# Fitting an antibody to PemK, mutation by mutation

How does an antibody grip a surface where acidic and basic side chains, exposed backbone and small hydrophobic patches lie side by side? Any polar group it buries needs a partner to replace the lost water, and the greasy patches need a close fit too. That is the problem posed by this site on the growth inhibitor PemK from Sphingomonas.

Target sequence: MKRGDVVIAAARGQFTGKPRPYVVVQGDWTLELAATVTLCPITTDLFGIGRVRVPVAAAPGTGLQADSEVEIDRITTLRRSNVAQVVGALPDTVMRRINRSLKNWLDL

Starting antibody Fv: VH: EVQLQQSGAELVRAGSSVKMSCKASGYTFIRSTMNWVKQRPGQGLEWIGYINARSGKTKYNEKFKGKTTLTVDKSSSTAYMQLRSLTSEDSAVYFCARLAKDPGFPTFDYWGQGTTLTVSS VL: DISMTQGTSSLSARLGDRVTISCRASQDINNFLNWYQQKPDGTVSLLIYYASFLASGVPSRFSGSGSGTDYSLTISTLEQEDIATYFCQQGNSLPATFGGGTKLEIK

A model of the two together, with the target as the first chain:
């Protein structure tokens, strides 16, 4: 598991978590050290607002089977045990847009 | 309330083309994709493809490339499917179906009532 | 393409019976498995998504289970309105593919 991977994970809840796709946004070297992983959700609810949403087209290799958006404003941290599987990775071009959007969202 | 209202039954000759419609209401049309599914008796259901209602971008099942054209009219919240070079194999019920938002993988939460196409020789 | 097999095309049961409909994928589909109900009038609705989660408004007598390649839909207590054809569908890979359907009848 590394930064830019698309994973299926469930947020912790009371015995139920609705599985859904996320992109890993945590730095690779920190992933080996922590029991948790920082992620952004990916949705097929196409809101279209660029500063908090980054579009991702359905493509082989991404693990996404429908046109989607990365939800920058819903960045979250989950236990690594909540990650069910890695299904693909986002291209560098998309990750660069995610990086810019995260910087803007977090005022960095 | 989400509704998908499809156009009426079609009886057409082999070799011709047909265009059917799917009018959406009860949600923001451009925020989802519209999917199309073919149902023949004894053959089950086949996914044809989808169209992104915002961008007009399509993705087709390879079996239907060249046969099918998907389009949208955003102003009327209507999706269209055109089938060309019709044969008896195209006789079926065709559904439009909305991509569900929650699961994050191809899941169709609302379906139209279906349009029956009969292709005569 | 991932093929989906429903081993039974038609199934008869009595009101109140527990009914189980099976579905098998040609490869691991990682719980990306949905169930749909098609009523006799042709109306299709989503019942179960991600193998085991009920869609909104679906009665609790419906449940889904399974993993890997083998999945099941269960109706705990069959009711008259459950007369329909039931389809499984995988969403793990495009093209999305459906099982052949299981027609459920009351005897």
């Amino acid at each position: 598991m590394k930064r830019g991977d698309v994973v299926i994970a469930a947020a912790r809840g009371q015995f139920t978590g609705k599985p859904r796709p996320y992109v890993v946004v945590q730095g690779d070297w920190t992933l080996e050290l922590a029991a948790t992983v920082t992620l952004c959700p990916i949705t097929t609810d196409l809101f279209g607002i660029g500063r908090v949403r980054v579009p991702v087209a359905a493509a082989p290799g991404t693990g996404l089977q429908a046109d989607s958006e990365v939800e920058i404003d819903r960045i979250t941290t989950l236990r690594r045990s909540n990650v069910a599987q890695v299904v693909g990775a986002l291209p560098d071009t998309v990750m660069r847009r995610i990086n810019r959007s995260l910087k803007n969202w977090l005022d960095l | 309330e989400v509704q998908l209202q499809q156009s009426g039954a079609e009886l057409v000759r082999a070799g011709s083309s047909v265009k059917m419609s799917c009018k959406a209401s009860g949600y923001t049309f451009i925020r989802s994709t519209m999917n199309w599914v073919k149902q023949r008796p004894g053959q089950g259901l086949e996914w044809i493809g989808y169209i992104n209602a915002r961008s007009g971008k399509t993705k087709y099942n390879e079996k239907f490339k060249g046969k099918t054209t998907l389009t949208v009219d955003k102003s009327s919240s209507t999706a269209y499917m055109q089938l060309r070079s019709l044969t008896s194999e195209d006789s079926a019920v065709y559904f439009c179906a909305r991509l569900a938002k929650d699961p994050g993988f191809p899941t169709f939460d609302y379906w139209g009532q279906g349009t029956t196409l009969t292709v005569s020789s | 393409d991932i093929s989906m097999t429903q081993g039974t095309s038609s199934l008869s049961a009595r009101l109140g019976d527990r009914v189980t409909i099976s579905c098998r994928a040609s490869q691991d589909i990682n719980n990306f498995l949905n169930w749909y109900q098609q009523k006799p009038d042709g109306t299709v609705s989503l019942l179960i998504y991600y193998a085991s989660f009920l869609a909104s408004g679906v009665p609790s007598r419906f449940s889904g289970s399974g993993s890997g390649t083998d999945y099941s839909l269960t109706i705990s207590t069959l009711e008259q309105e459950d007369i329909a054809t039931y389809f499984c569908q995988q969403g793990n890979s495009l093209p999305a593919t459906f099982g052949g359907g299981t027609k459920l009848e009351i005897k």

All structures and binding outcomes here are computed predictions, not measurements. The prefixes H: and L: mark the antibody's heavy and light chains, and residues without a prefix belong to the target. Numbering runs sequentially along each chain. Each candidate is made from, and compared with, the template: the best design so far.

## H:R54→F

In CDR-H2, H:R54 hydrogen-bonds to the backbone of L46 and F47. With phenylalanine in its place, the predicted verdict is worse binding, and the template stays.

No reliable pose emerges. The ring cannot make those bonds, but its rigid bulk could just as well be the trouble.

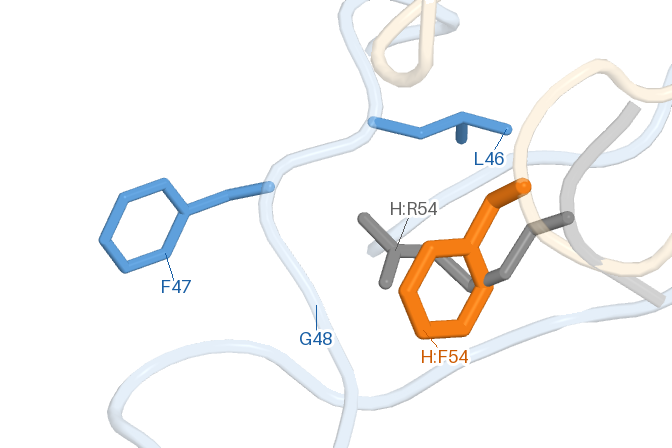
H:R54→F beside L46, F47 and G48, with the old side chain in gray, the new one in orange and target residues in blue. These views use one predicted model apiece and draw its polar contacts as dashes; the description keeps to bonds found in a majority of the models.

## H:R31→L

H:R31 in CDR-H1 forms a salt bridge with D45, lies against L46 and F47, and shares a backbone hydrogen bond with L46. It also sits near the like-charged R53. So how does leucine compare? It is predicted to bind more weakly than the template and is dropped.

The pose is uncertain, though losing the charge that pairs with D45 is a plausible cause.

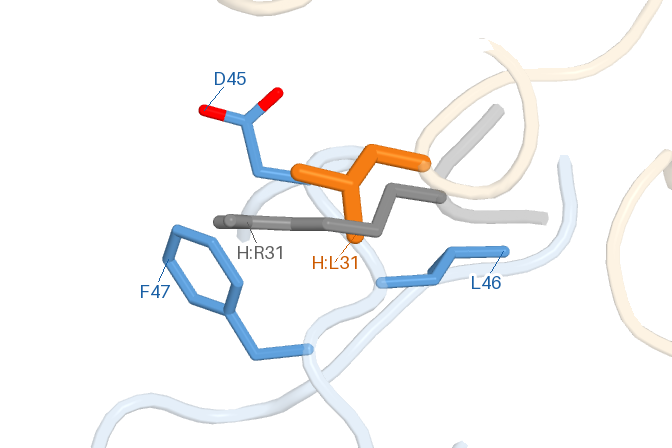
H:R31→L beside D45, L46 and F47.

## H:P106→M

This candidate puts methionine at H:P106, a CDR-H3 residue resting against Q65. Predicted binding moves sharply upward, making this the new template.

Methionine still contacts Q65. Elsewhere, H:Y50 gains a hydrogen bond to the Q65 backbone and H:F105 meets I8, while L:F53 loses K18. Replacing the rigid proline may let the loop and its neighbours settle more closely on the target.

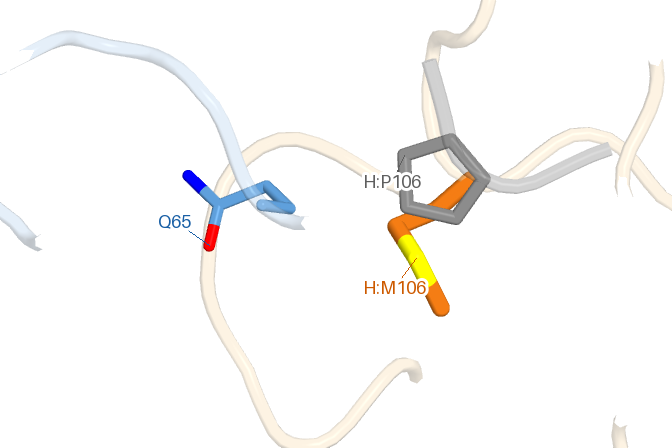
H:P106→M next to Q65.

## H:T33→G and L:Y50→K

H:T33 in CDR-H1 only grazes L46, while L:Y50 in CDR-L2 covers I8 and P19 and hydrogen-bonds to Q85. Carrying glycine and lysine at these positions, the antibody is severely impaired in predicted binding. Neither mutation is kept.

There is no dependable pose to inspect. Lysine may suit the hydrophobic patch poorly, and glycine may loosen CDR-H1, but their effects cannot be separated.

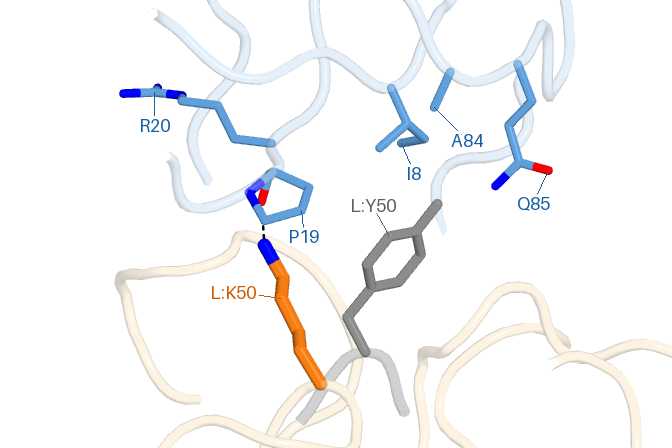
L:Y50→K among I8, P19, R20, A84 and Q85.

## H:R54→G

In the current template, H:R54 bonds to the backbone of L46 and F47 and also leans on G48. Glycine removes the side chain altogether. Computed affinity roughly matches that of the template, which is retained.

Glycine makes no lasting target contact, so arginine's bonds appear dispensable here, perhaps because water replaces them easily. The earlier phenylalanine result now looks more like a problem of fit.

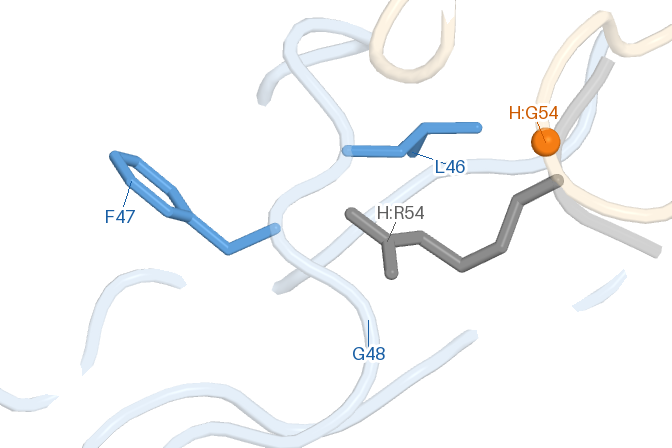
H:R54→G beside L46, F47 and G48.

## H:R31→I

Isoleucine replaces the arginine that pairs with D45 and lies along L46 and F47. With this mutation, engagement with the target is expected to weaken, so H:R31 stays.

Isoleucine touches all of those residues and keeps the backbone bond to L46, but has no salt bridge. H:F105 gains contact with L64, while hydrogen bonds from H:N52 to D67 and from H:K101 to T44 disappear. Together with leucine, this suggests that hydrophobic contact cannot substitute for a positive charge beside D45.

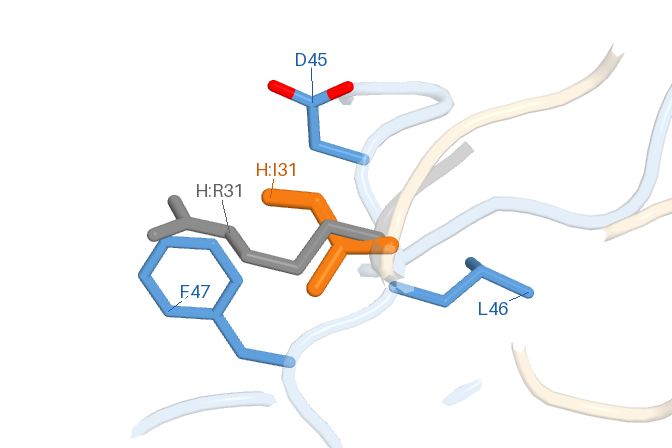
H:R31→I beside D45, L46 and F47.

## L:Y50→R

L:Y50, which covers I8 and P19 and bonds to Q85, becomes arginine. The computed verdict is much worse binding, and the template is unchanged.

Arginine only brushes I8 and P19 and makes no bond to Q85. Backbone bonds from L:N30 to Q85 and from H:K101 to T44 also go. This patch probably favors a flat aromatic face over a flexible, charged chain.

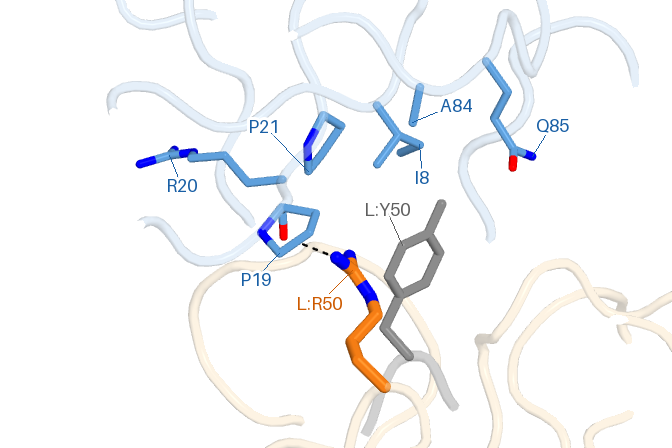
L:Y50→R among I8, P19, R20, P21, A84 and Q85.

## H:Y50→I, H:K101→G and L:L94→W

H:Y50 in CDR-H2 bonds to the Q65 backbone and touches A66. H:K101 in CDR-H3 forms a salt bridge with D45, and its backbone bonds to T43 and T44. L:L94 in CDR-L3 rests on Q65. Set against the template, the candidate with isoleucine, glycine and tryptophan is predicted to bind far more weakly and is discarded.

Its placement is unresolved. Losing the salt bridge or reshaping the surface around Q65 could each contribute.

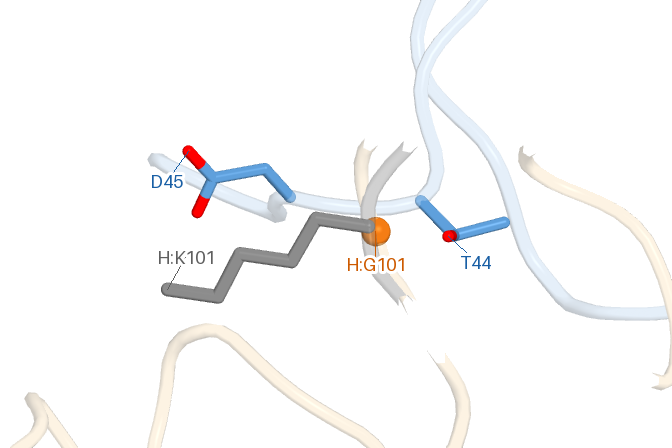
H:K101→G next to T44 and D45.

## H:P103→D, L:N30→T and L:Y50→E

Before these mutations, H:P103 in CDR-H3 skims P21, the backbone of L:N30 in CDR-L1 bonds to Q85, and L:Y50 contacts I8, P19 and Q85. The direction of predicted binding is steeply downward, and none is carried forward.

New contacts do form: H:D103 makes a backbone bond to T44, L:T30 touches Q85, and L:E50 forms a salt bridge with K18. H:D102 and L:F53 also engage K18, and L:L94 bonds to Q65. These apparently cannot offset the losses, which include the tyrosine's contacts, the H:K101 bonds to T44 and the L:F32 contact with V87.

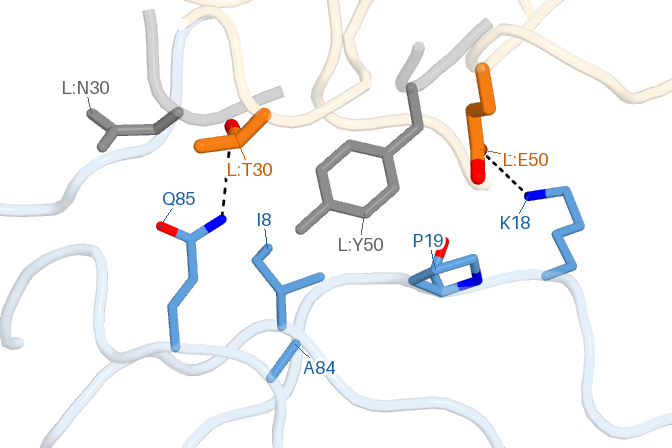
L:Y50→E and L:N30→T with I8, K18, P19, A84 and Q85.

## H:A53→P and L:N30→R

H:A53 in CDR-H2 has no persistent target contact, and L:N30 bonds to Q85 through its backbone. Carrying proline and arginine, the antibody improves in predicted binding, and both mutations enter the template.

L:R30 keeps the Q85 bond and adds contact with V87, while H:P53 stays off the target. The gain could come from arginine's longer reach, a stiffer CDR-H2, or both.

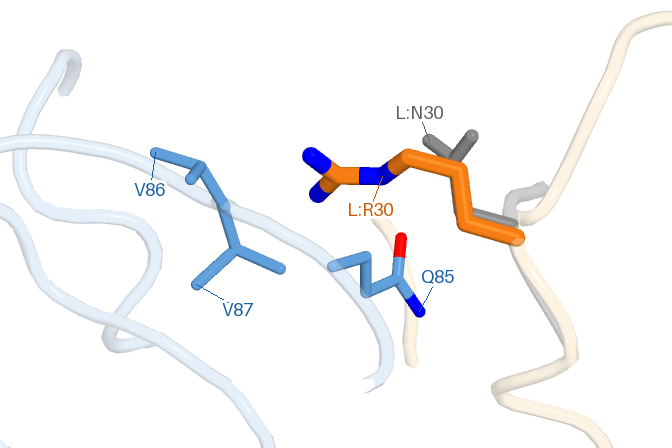
L:N30→R alongside Q85, V86 and V87.

## H:D102→E, H:P103→V and L:F53→Y

In CDR-H3, H:D102 forms a salt bridge with R20 and H:P103 grazes P21. In CDR-L2, L:F53 sits on P19. With glutamate, valine and tyrosine, modelled affinity increases, and this candidate becomes the template.

The longer glutamate keeps the salt bridge and also lies against R20, although it nears the acidic E71. Valine lightly touches P19, R20 and P21. Tyrosine contacts K18 and P19 and bonds to the Q14 backbone.

Elsewhere, H:K57 meets D67, H:M106 bonds to Q65 and L:F32 reaches Q85, while H:K101 loses its T44 bonds and L:R30 leaves V87. A closer fit around R20 may help, but this comparison singles out no mutation.

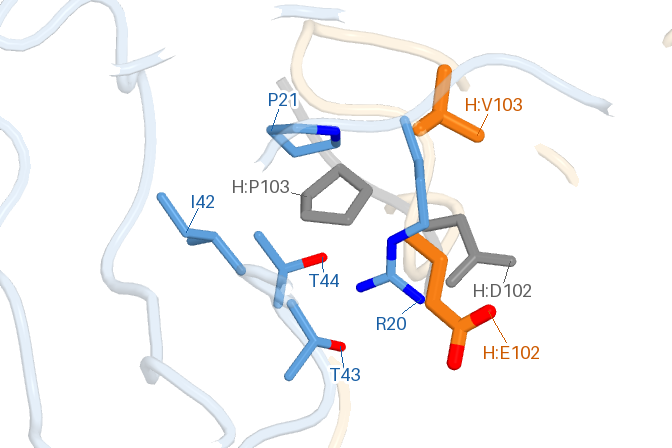
H:D102→E and H:P103→V with R20, P21, I42, T43 and T44.

## H:G104→E

H:G104 in CDR-H3 makes only glancing contact with P21 and G63. If it becomes glutamate, engagement is predicted to suffer, so glycine stays.

Glutamate skims P21 and T44 without finding a salt bridge. H:F105 gains contact with I8, but the recently added contacts of H:K57, H:M106 and L:F32 vanish. The loop may need glycine's small size or backbone freedom.

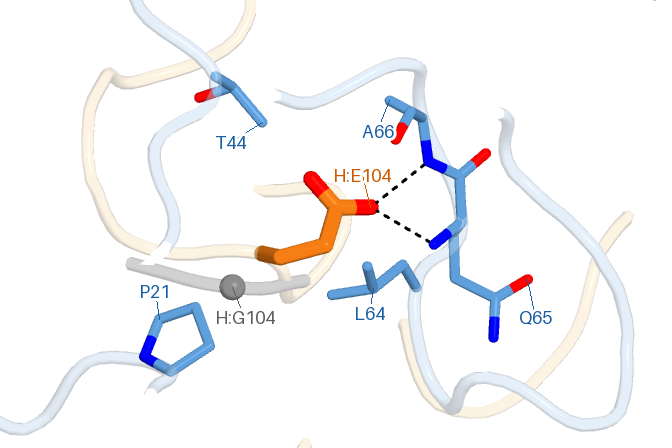
H:G104→E among P21, T44, L64, Q65 and A66.

## H:N52→M, H:V103→L and L:Y50→H

H:N52 in CDR-H2 hydrogen-bonds to D67, H:V103 brushes P19 through P21, and L:Y50 spans I8, P19 and Q85. For these mutations together, the predicted verdict is far worse binding, and the template stands.

Methionine touches L46 and D67 without the hydrogen bond, leucine's contacts remain slight, and histidine retains only P19. Contacts around I8, Q65, Q85 and V87 also shift. The lost polar bonds and smaller ring are plausible causes, though their shares are unknown.

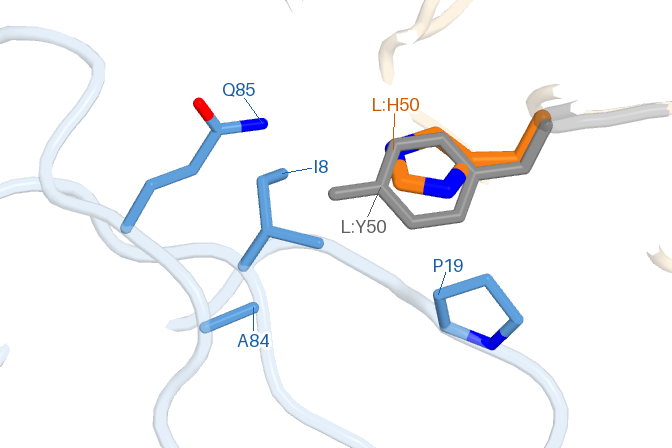
L:Y50→H with I8, P19, A84 and Q85.

## H:R54→Q and L:R30→Q

H:R54 bonds to the backbone of L46 and F47, and the L:R30 backbone bonds to Q85. So how does glutamine at both positions compare with the template? It is predicted to bind much more weakly, and both arginines stay.

The bonds to L46 and Q85 survive, while the F47 bond and the packing of H:K57 against D67 are lost. These modest changes do not explain so large a drop, especially as an earlier template tolerated H:R54→G.

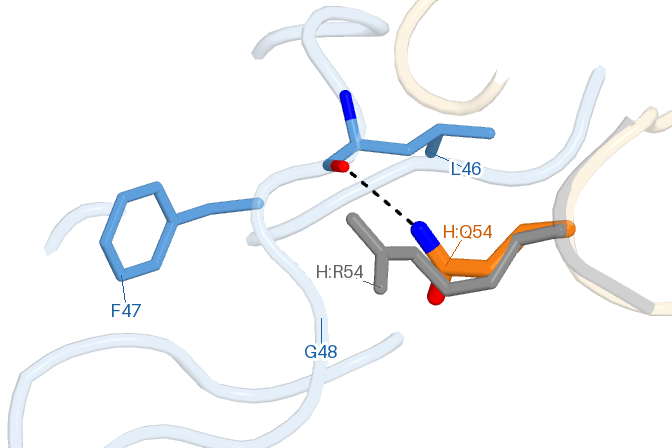
H:R54→Q beside L46, F47 and G48.

## H:Y50→G

The heavy chain's H:Y50 lies against Q65 and A66 and bonds to the Q65 backbone. Cutting it back to glycine sends predicted binding sharply downward, so tyrosine is kept.

Glycine has no stable contact with the target, and H:K57 no longer rests against D67. The ring probably supports this whole stretch of target loop.

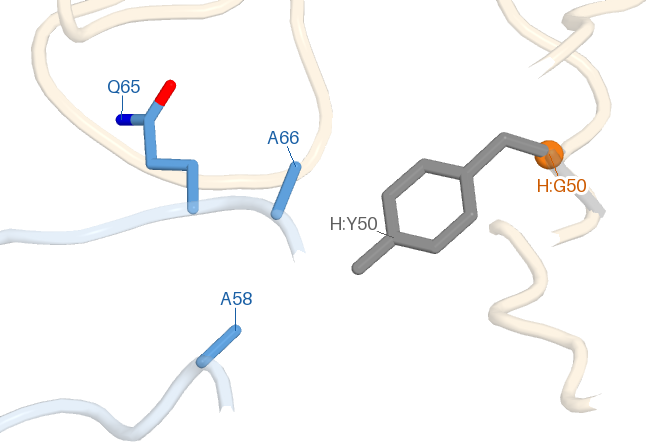
H:Y50→G near A58, Q65 and A66.

## L:Y53→F

This reversal removes the hydroxyl from L:Y53, which bonds to the Q14 backbone and touches K18 and P19. Carrying phenylalanine again, the antibody is essentially unchanged in predicted binding. The template keeps tyrosine.

Only the P19 contact remains, so the hydroxyl seems to add little. The earlier gain more likely came from H:D102→E, H:P103→V or both.

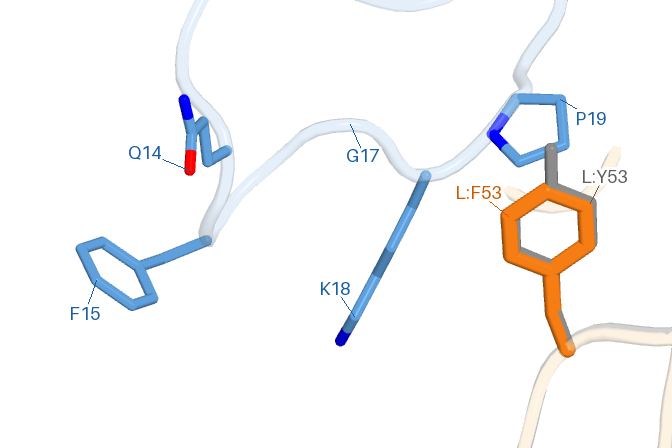
L:Y53→F with Q14, F15, G17, K18 and P19.

## H:Y50→W

Tryptophan replaces the tyrosine that contacts Q65 and A66 and bonds to the Q65 backbone. Computed affinity is about level with the template, which stays as it is.

Tryptophan preserves the backbone bond and the A66 contact. Read alongside glycine, this suggests that the position needs a large ring able to donate a hydrogen bond.

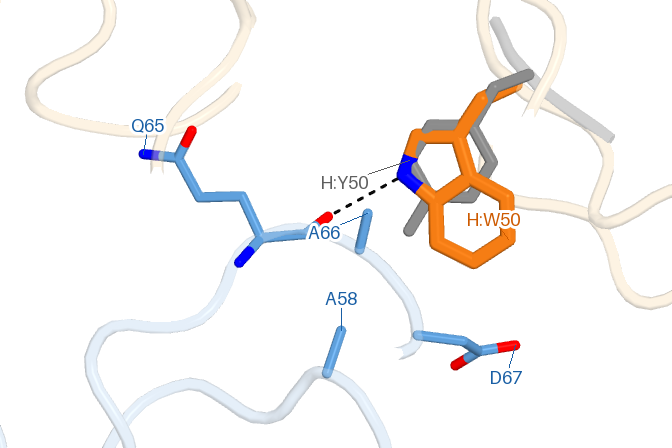
H:Y50→W near A58, Q65, A66 and D67.

## H:R31→F and H:E102→W

H:R31 pairs with D45, and H:E102 pairs with R20. If both become aromatic, engagement is expected to be greatly impaired, and the candidate is set aside.

No trustworthy pose is found. Neither ring can form a salt bridge, which probably outweighs any relief from the nearby like charges of R53 and E71. The cost of H:E102→W alone is unknown.

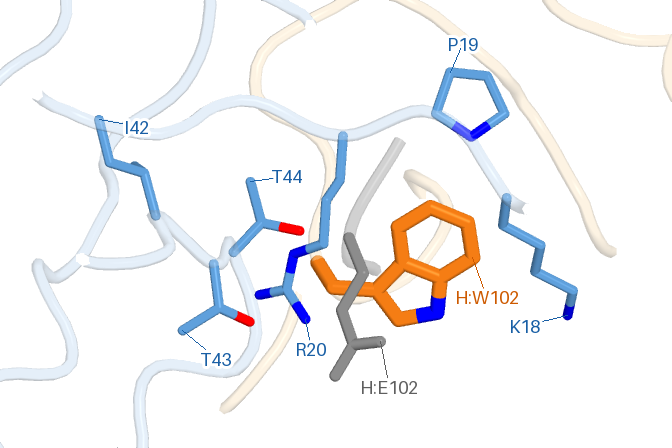
H:E102→W among K18, P19, R20, I42, T43 and T44.

## The resulting design

The best design carries H:A53→P, H:D102→E, H:P103→V, H:P106→M, L:N30→R and L:F53→Y. It is predicted to bind far better than the starting antibody, with a confidently modelled interface.

Final sequence: VH: EVQLQQSGAELVRAGSSVKMSCKASGYTFIRSTMNWVKQRPGQGLEWIGYINPRSGKTKYNEKFKGKTTLTVDKSSSTAYMQLRSLTSEDSAVYFCARLAKEVGFMTFDYWGQGTTLTVSS VL: DISMTQGTSSLSARLGDRVTISCRASQDIRNFLNWYQQKPDGTVSLLIYYASYLASGVPSRFSGSGSGTDYSLTISTLEQEDIATYFCQQGNSLPATFGGGTKLEIK

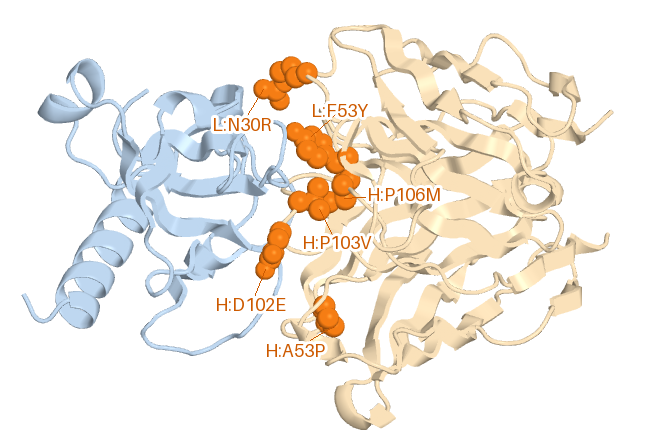
The whole final complex, with the target pale blue, the antibody pale orange and side chains that differ from the start as orange spheres.

## What this target wants

The predictions favor aromatic anchors on both chains: tyrosine at L:50 to cover I8 and P19 and bond to Q85, and tyrosine or tryptophan at H:50 against Q65 and A66. They also favor complementary charges, most clearly arginine at H:31 beside D45. Lysine at H:101 facing D45 and an acid at H:102 facing R20 fit that pattern, though they were changed only in combinations.

In CDR-H3, methionine at H:106 gives the clearest predicted gain from a single mutation, and glycine is preferred to glutamate at H:104. Proline at H:53 and arginine at L:30 are favored as a pair. There is some latitude at L:53, which accepts phenylalanine or tyrosine, and at H:54, where glycine is tolerated but phenylalanine is not.

The predictions argue against putting a charge at L:50, stripping the ring from H:50, trading salt bridges for hydrophobic side chains, or changing both H:R54 and L:R30 to glutamine.